User: The only tyrosine in this phage tail assembly protein sequence from Methylobacterium tardum sits in a mostly helical site, the target for a nanobody.

Target, possibly a single domain: MSGGVEITLDHPIESDGVTHNVITVRPPTAEDFRRARRGNFTRYARGMALAAIVTGCSRDVLRKMEEADAAKVDDFLLRHSA

Starting nanobody: QVQLQESGGGLVQAGGSLRLSCAASGSTFSIVSMGWYRQAPGKQRELVAVISDGGTNYADSVKGRFTISRDNAKNTVYLQMDSLRPEDTAVYYCNAEVFLIRIIPYWGQGTQVTVSS

A model of the two together, with the target as the first chain:
């Protein structure tokens, strides 16, 4: 993925028997924003959908992420979204 | 980086009205809520009104007198303040929240509202 980064989690996440130590995140595209809107009627649902799209993570993984790790991912998205 | 520009504050007599505006810019991510807080001298900042996809919520002290609304096309929130009282005197701060993995709050610089008796 062009422009993407691997973010190592300080606090690995277990979901469905899988341990996640690293999250790959990439800058969102216009298509990603369109996908996030389909079937998601609230802004919260669209935000979560977008995060899932650009990380490839399930909602379970995203919801379990410790604050400090989530901040790394959010900081990347904020810096690489115009 | 969301930037918030407040306007509409000023001096008004008790019983009067003001309309505050706050325009958000610079965000490509959805702003999940916008709202107004206020801080009078020597007091803690307190919620006045908030609007999100889930609806609106008001502080008890302003219910029936203040109305929050949002223009999604302009990413702008408004606070219509009617039946103003001297105790409404405060700096009013615009707030916007972006949700990615966590809630990320942004604040305006504030606008003074002064209500004279």
């Amino acid at each position: 993925m062009s422009g993407g980064v691997e973010i190592t989690l300080d606090h690995p996440i277990e979901s469905d028997g899988v341990t996640h130590n690293v999250i790959t995140v990439r800058p969102p595209t216009a298509e990603d924003f369109r996908r996030a809107r389909r079937g998601n009627f609230t802004r919260y649902a669209r935000g979560m959908a977008l995060a899932a799209i650009v990380t490839g993570c399930s909602r379970d993984v995203l919801r379990k992420m410790e604050e400090a790790d989530a901040a790394k991912v959010d900081d990347f998205l904020l810096r690489h979204s115009a | 980086q969301v930037q918030l520009q407040e306007s509409g504050g000023g001096l008004v007599q008790a019983g009067g009205s003001l309309r505050l505006s706050c325009a958000a810019s610079g965000s490509t991510f959805s702003i999940v809520s916008m709202g107004w807080y206020r801080q009078a001298p020597g007091k803690q900042r307190e919620l006045v009104a908030v609007i999100s996809d889930g609806g609106t919520n008001y502080a008890d002290s302003v219910k029936g007198r203040f109305t929050i609304s949002r223009d999604n096309a302009k990413n702008t929130v408004y606070l219509q303040m009617d039946s103003l009282r001297p105790e409404d005197t405060a700096v009013y701060y615009c707030n916007a929240e972006v949700f990615l993995i966590r809630i990320i709050p942004y604040w305006g610089q504030g606008t003074q509202v002064t209500v004279s008796s």

How do they meet?

Reply: The binder's CDR1 and CDR3 both touch that tyrosine, Tyr44, and cover nearby hydrophobic surface. CDR2 pairs with target Arg43, and CDR3 with target Asp74. Numbering is sequential along each chain. All structures and outcomes here are computed, with no experimental check.

User: Which way does Phe29Gly shift affinity?

Reply: Downward; predicted affinity drops. In CDR1, Phe29 lies against target Pro28, Phe33, Leu50, Leu77, Leu78 and Ser81. With glycine, the binder cannot be placed reliably, suggesting that the ring anchors it on this largely hydrophobic patch. The starting design remains the reference, the best so far, on which each variant is built and against which it is judged.

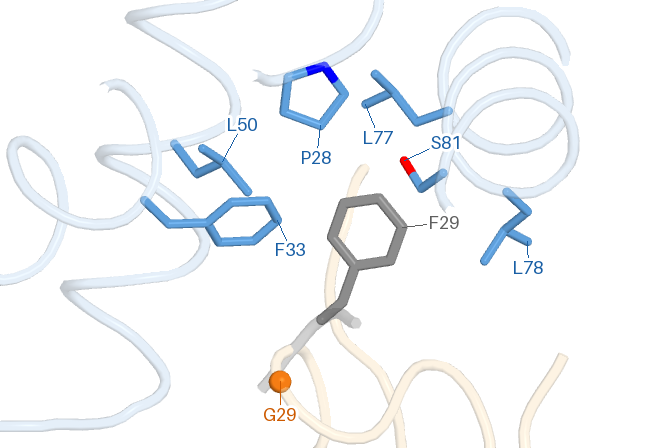
Phe29Gly laid onto the earlier pose near target Phe33, Leu50 and Leu78, with the old side chain gray, the new residue orange and target residues blue. Each close-up shows one of several predicted models, with close polar atoms joined by dashes; some don't hold up in repeat predictions, and the text doesn't count them.

User: What is the expected effect of Phe99Val?

Reply: It is expected to enhance binding, and becomes the reference. In CDR3, phenylalanine touches target Tyr44, Gly47 and Met48, while valine keeps only Tyr44. Elsewhere, binder Ile31 gains a backbone hydrogen bond to target Arg43, and binder Asp53 loses its hydrogen bond to that residue. The smaller side chain may let the loops settle differently.

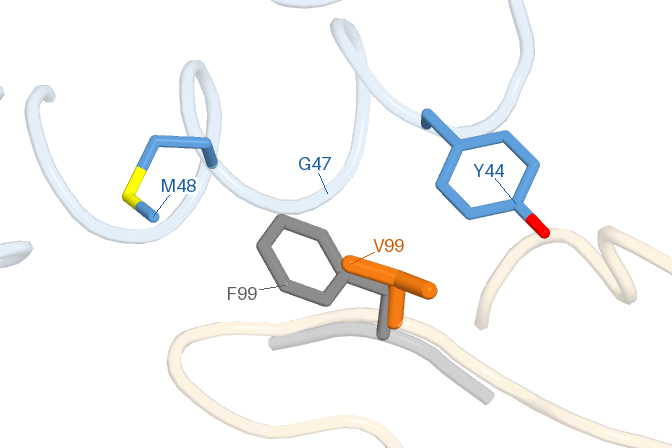
Phe99Val beside target Tyr44, Gly47 and Met48.

User: Do Val32Glu and Tyr106Val together leave binding unchanged?

Reply: No, predicted binding goes down, so neither is kept. In CDR1, Val32 rests on target Arg43 and Tyr44; glutamate instead forms salt bridges with Arg37 and Arg46. In CDR3, Tyr106 grazes target Leu78, while valine makes no lasting contact. The binder shifts, and its Phe29 leaves target Leu50 and Leu77. Lost packing may outweigh the new charge pairs, but neither change can be blamed alone.

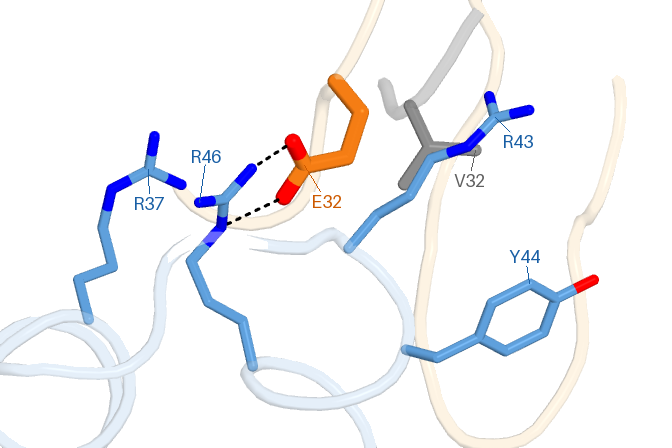
Val32Glu with target Arg37, Arg43, Tyr44 and Arg46.

User: In which direction does Ile104Met move affinity?

Reply: Upward; modelled affinity rises, making this the reference. At this CDR3 position, isoleucine touches target Asp74, and the longer, flexible methionine also reaches Leu78. Binder Gln1 and Ser27 gain hydrogen bonds to that leucine's backbone, while binder Phe29 leaves target Leu77 and Leu78. The benefit may come from this rearrangement as well as the added reach.

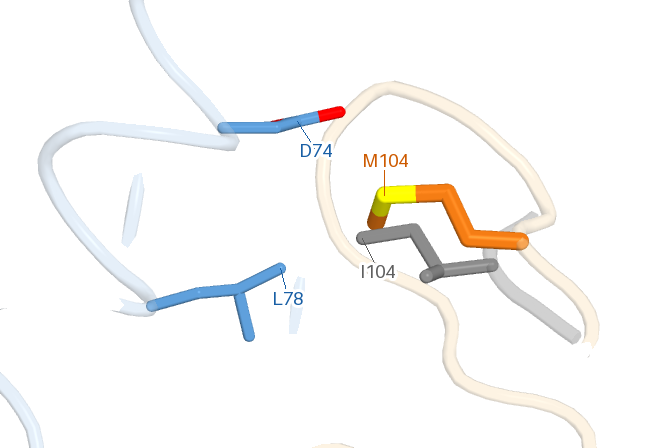
Ile104Met beside target Asp74 and Leu78.

User: What should Val32Ile do to binding?

Reply: It is expected to diminish binding, so valine stays. Isoleucine keeps target Arg43 but loses Tyr44, and binder Ser27 loses its hold on target Ser81. Both replacements at position 32 are larger and give up Tyr44, suggesting a spot suited to a compact side chain.

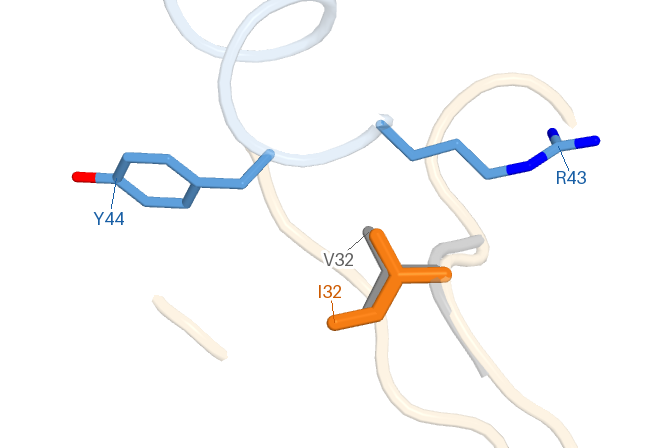
Val32Ile with target Arg43 and Tyr44.

User: Is binding the same after Asp53Glu?

Reply: No, predicted binding falls sharply, and the reference stands. In CDR2, aspartate touches target Arg43 and forms a salt bridge with it. Glutamate, one carbon longer, keeps both interactions and adds contact with target Thr42, a hydrogen bond to the Arg43 backbone and a salt bridge to Arg46. These contacts do not explain the drop.

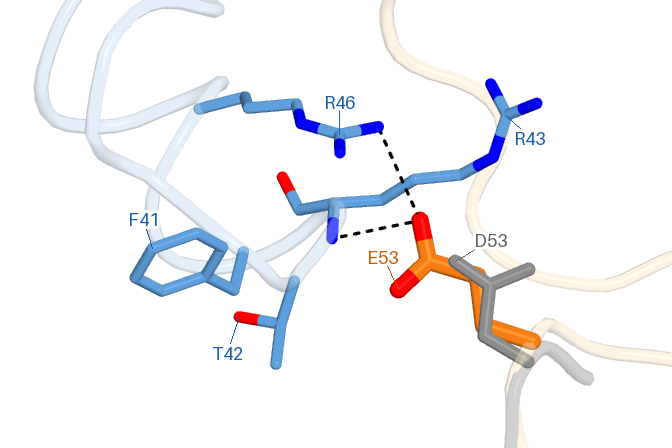
Asp53Glu near target Phe41, Thr42, Arg43 and Arg46.

User: Which way do Leu100Lys and Arg102His together take affinity?

Reply: Steeply downward in the prediction; both are discarded. In CDR3, Leu100 lies against target Gly47, Asp74, Leu77 and Leu78, while binder Arg102 forms salt bridges with target Glu67, Asp74 and Asp75. The variant has no dependable placement. Lysine brings charge to a largely nonpolar spot, and histidine is shorter than arginine and mostly neutral, so either could be responsible.

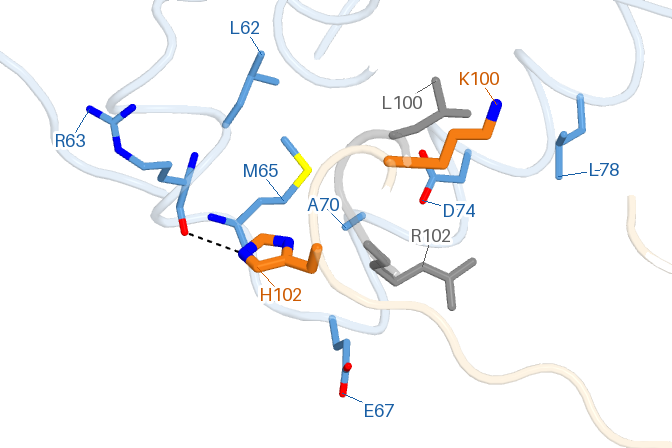
Leu100Lys and Arg102His near target Glu67, Ala70, Asp74 and Leu78.

User: What effect is expected from Ser30Tyr?

Reply: Stronger predicted binding, and a new reference. Serine at this CDR1 position has no stable partner. Tyrosine lies against target Gly47, Leu50, Leu78 and Ser81, and hydrogen bonds to Ser81. Covering this surface with a ring probably outweighs losses elsewhere, including the salt bridge from binder Arg102 to target Glu67.

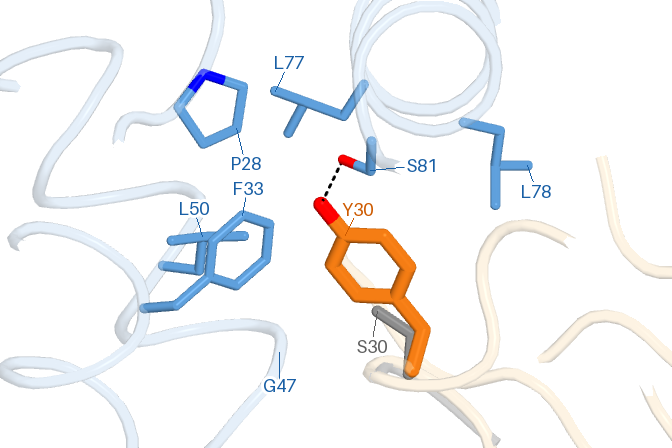
Ser30Tyr among target Gly47, Leu50, Leu78 and Ser81.

User: Does Phe29Leu leave binding unchanged?

Reply: No, modelled binding goes far down, so phenylalanine stays. Its ring now touches target Phe33, Arg37, Arg46 and Leu50, and its backbone hydrogen bonds to Arg46. Leucine retains only Phe33, although binder Tyr30 gains target Phe33 and Leu77. Together with the glycine result, this suggests that position 29 needs a broad aromatic face.

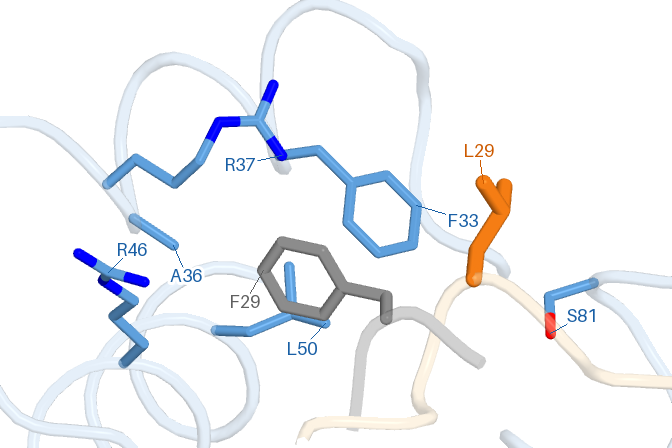
Phe29Leu with target Phe33, Arg37, Arg46 and Leu50.

User: Where does affinity go with Tyr30Glu plus Ile101Thr?

Reply: Downward; predicted affinity drops greatly, and neither is kept. Glutamate leaves target Leu50, Leu78 and Ser81 for Arg46 and a salt bridge with Arg43. In CDR3, threonine loses isoleucine's contacts with target Leu62 and Ala70, gaining Met65 and another hydrogen bond to Asp74. The binder also shifts. Both changes trade hydrophobic surface for polar groups, a plausible cost that cannot be divided between them.

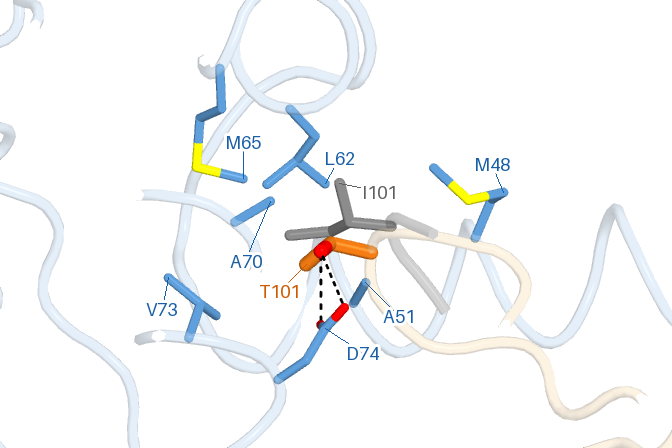
Ile101Thr among target Leu62, Met65, Ala70, Val73 and Asp74.

User: What is the expected effect of Val98Thr?

Reply: It is expected to diminish binding greatly, so valine stays. Either side chain only brushes target Leu78. Binder Met104 loses target Asp74, while binder Arg102 regains its salt bridge to target Glu67. Direct contacts explain little; a polar group here might disturb the shape of CDR3.

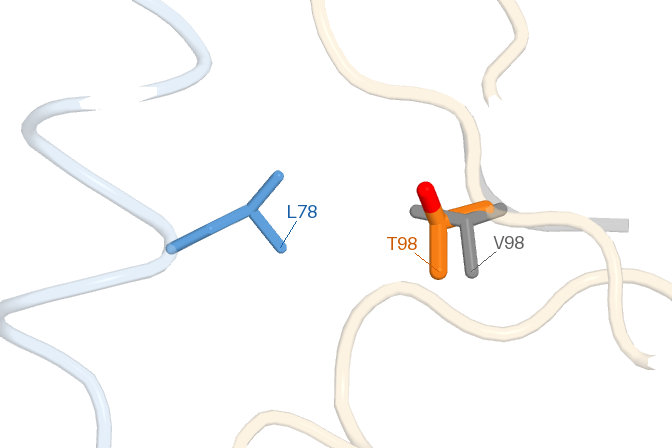
Val98Thr beside target Leu78.

User: Is binding unchanged by Ser27Ala with Leu100Ile?

Reply: No, predicted binding goes up, and both enter the reference. In CDR1, alanine still touches target Leu78 and Ser81 but lacks serine's hydrogen bonds to their backbones. Isoleucine keeps leucine's target partners, Gly47, Asp74, Leu77 and Leu78. No new contact accounts for the gain; a subtler improvement in fit could come from either change.

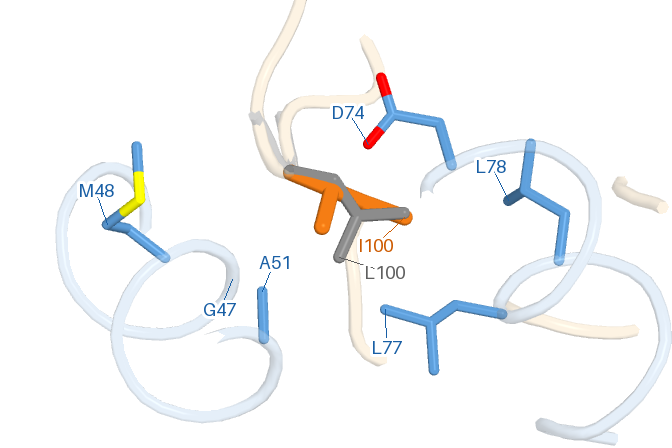
Leu100Ile with target Gly47, Asp74, Leu77 and Leu78.

User: Which way does Tyr30Ser shift affinity?

Reply: Far downward in the prediction, so tyrosine stays. Serine gives up the ring's contacts and touches only target Arg43. Binder Gln1 and Ala27 also lose target Leu78. This reversal supports the idea that the ring helps seat CDR1.

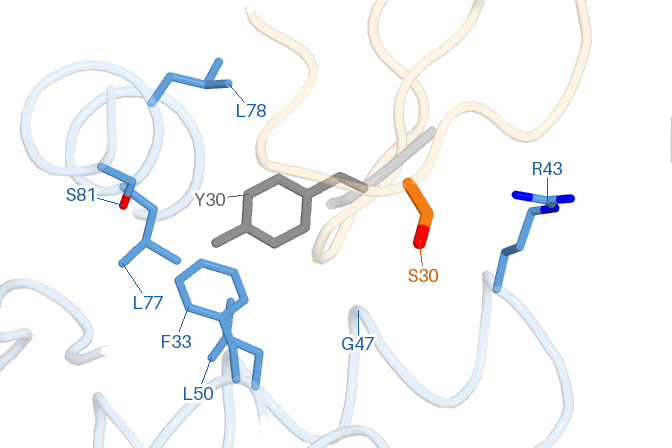
Tyr30Ser near target Arg43, Leu50, Leu78 and Ser81.

User: What should Tyr30Asp do to binding?

Reply: It is expected to weaken binding severely, and the reference holds. Aspartate forms a salt bridge with target Arg43 but abandons tyrosine's patch, with the same losses at binder Gln1 and Ala27. A charge pair apparently cannot replace the ring's packing.

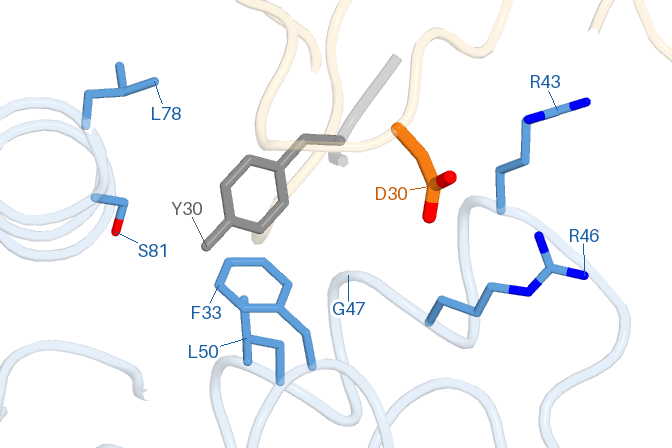
Tyr30Asp near target Arg43, Gly47, Leu50 and Leu78.

User: Do Ala27Tyr and Ile100Val leave binding as it is?

Reply: No, computed binding falls steeply, and neither is kept. Tyrosine touches target Ser81 and hydrogen bonds to its backbone but loses Leu78. Valine, one carbon smaller than isoleucine, only skims the same surface. Binder Tyr30 also loses target Gly47, and binder Ile101 loses target Leu62. An underfilled position 100 or a crowded position 27 could be the cause.

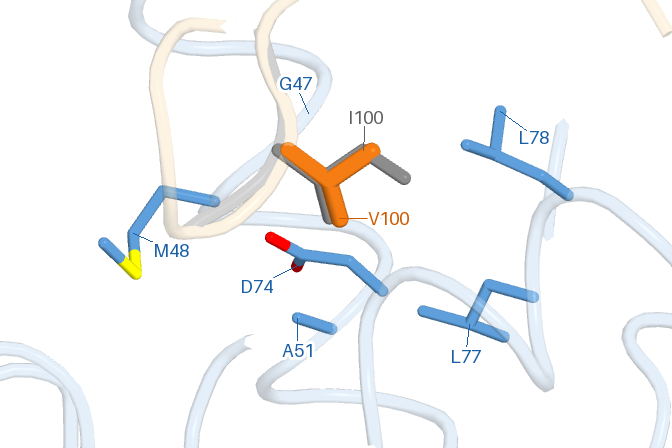
Ile100Val among target Gly47, Met48, Ala51, Asp74, Leu77 and Leu78.

User: In which direction does Asp53Glu move affinity on the present reference?

Reply: Neither; predicted affinity is about the same, and aspartate stays. Glutamate exchanges the contact and salt bridge with target Arg43 for a bridge to Arg46, perhaps an even trade. Its much poorer earlier result suggests that the effect depends on the surrounding sequence.

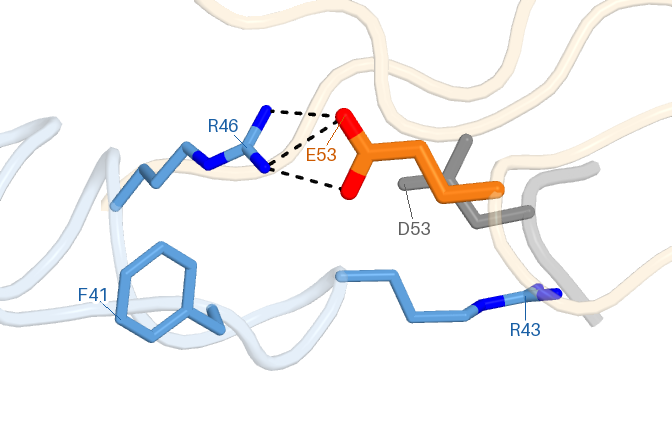
Asp53Glu near target Phe41, Arg43 and Arg46.

User: Which design is best overall?

Reply: The one carrying Ser27Ala, Ser30Tyr, Phe99Val, Leu100Ile and Ile104Met. It is predicted to bind far better than the start, with a confidently modelled interface.

Its sequence: QVQLQESGGGLVQAGGSLRLSCAASGATFYIVSMGWYRQAPGKQRELVAVISDGGTNYADSVKGRFTISRDNAKNTVYLQMDSLRPEDTAVYYCNAEVVIIRIMPYWGQGTQVTVSS

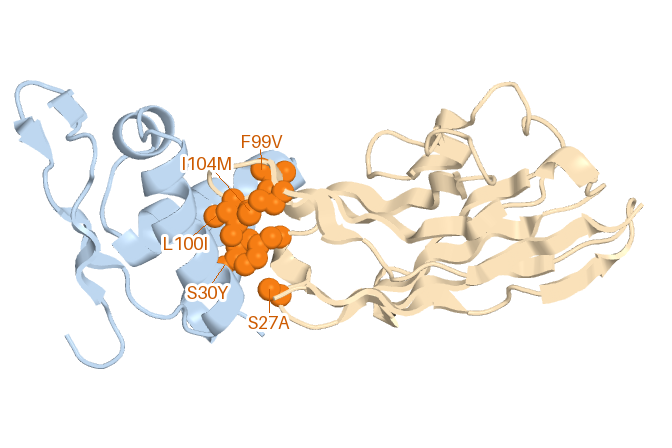
The final complex, with the target pale blue, the binder pale orange and side chains that differ from the start as orange spheres.

User: What does this target want from a binder?

Reply: The predictions favor aromatic rings at binder positions 29 and 30, covering target Phe33, Leu50 and Leu78. In CDR3, they favor hydrophobic side chains: Ile100 against target Leu77 and Leu78, Ile101 against target Leu62 and Val73, and Met104 reaching target Leu78. The backbones of binder Ile101 and Arg102 hydrogen bond to target Asp74, and the arginine's charge complements target Asp74 and Asp75. Evidence for positions 100 to 102 comes only from paired changes.

Near target Tyr44, the predictions favor compact valines at binder positions 32 and 99, with binder Asp53 facing target Arg43. They disfavor shrinking either CDR1 ring, making position 98 polar, and trading hydrophobic packing for extra salt bridges or hydrogen bonds.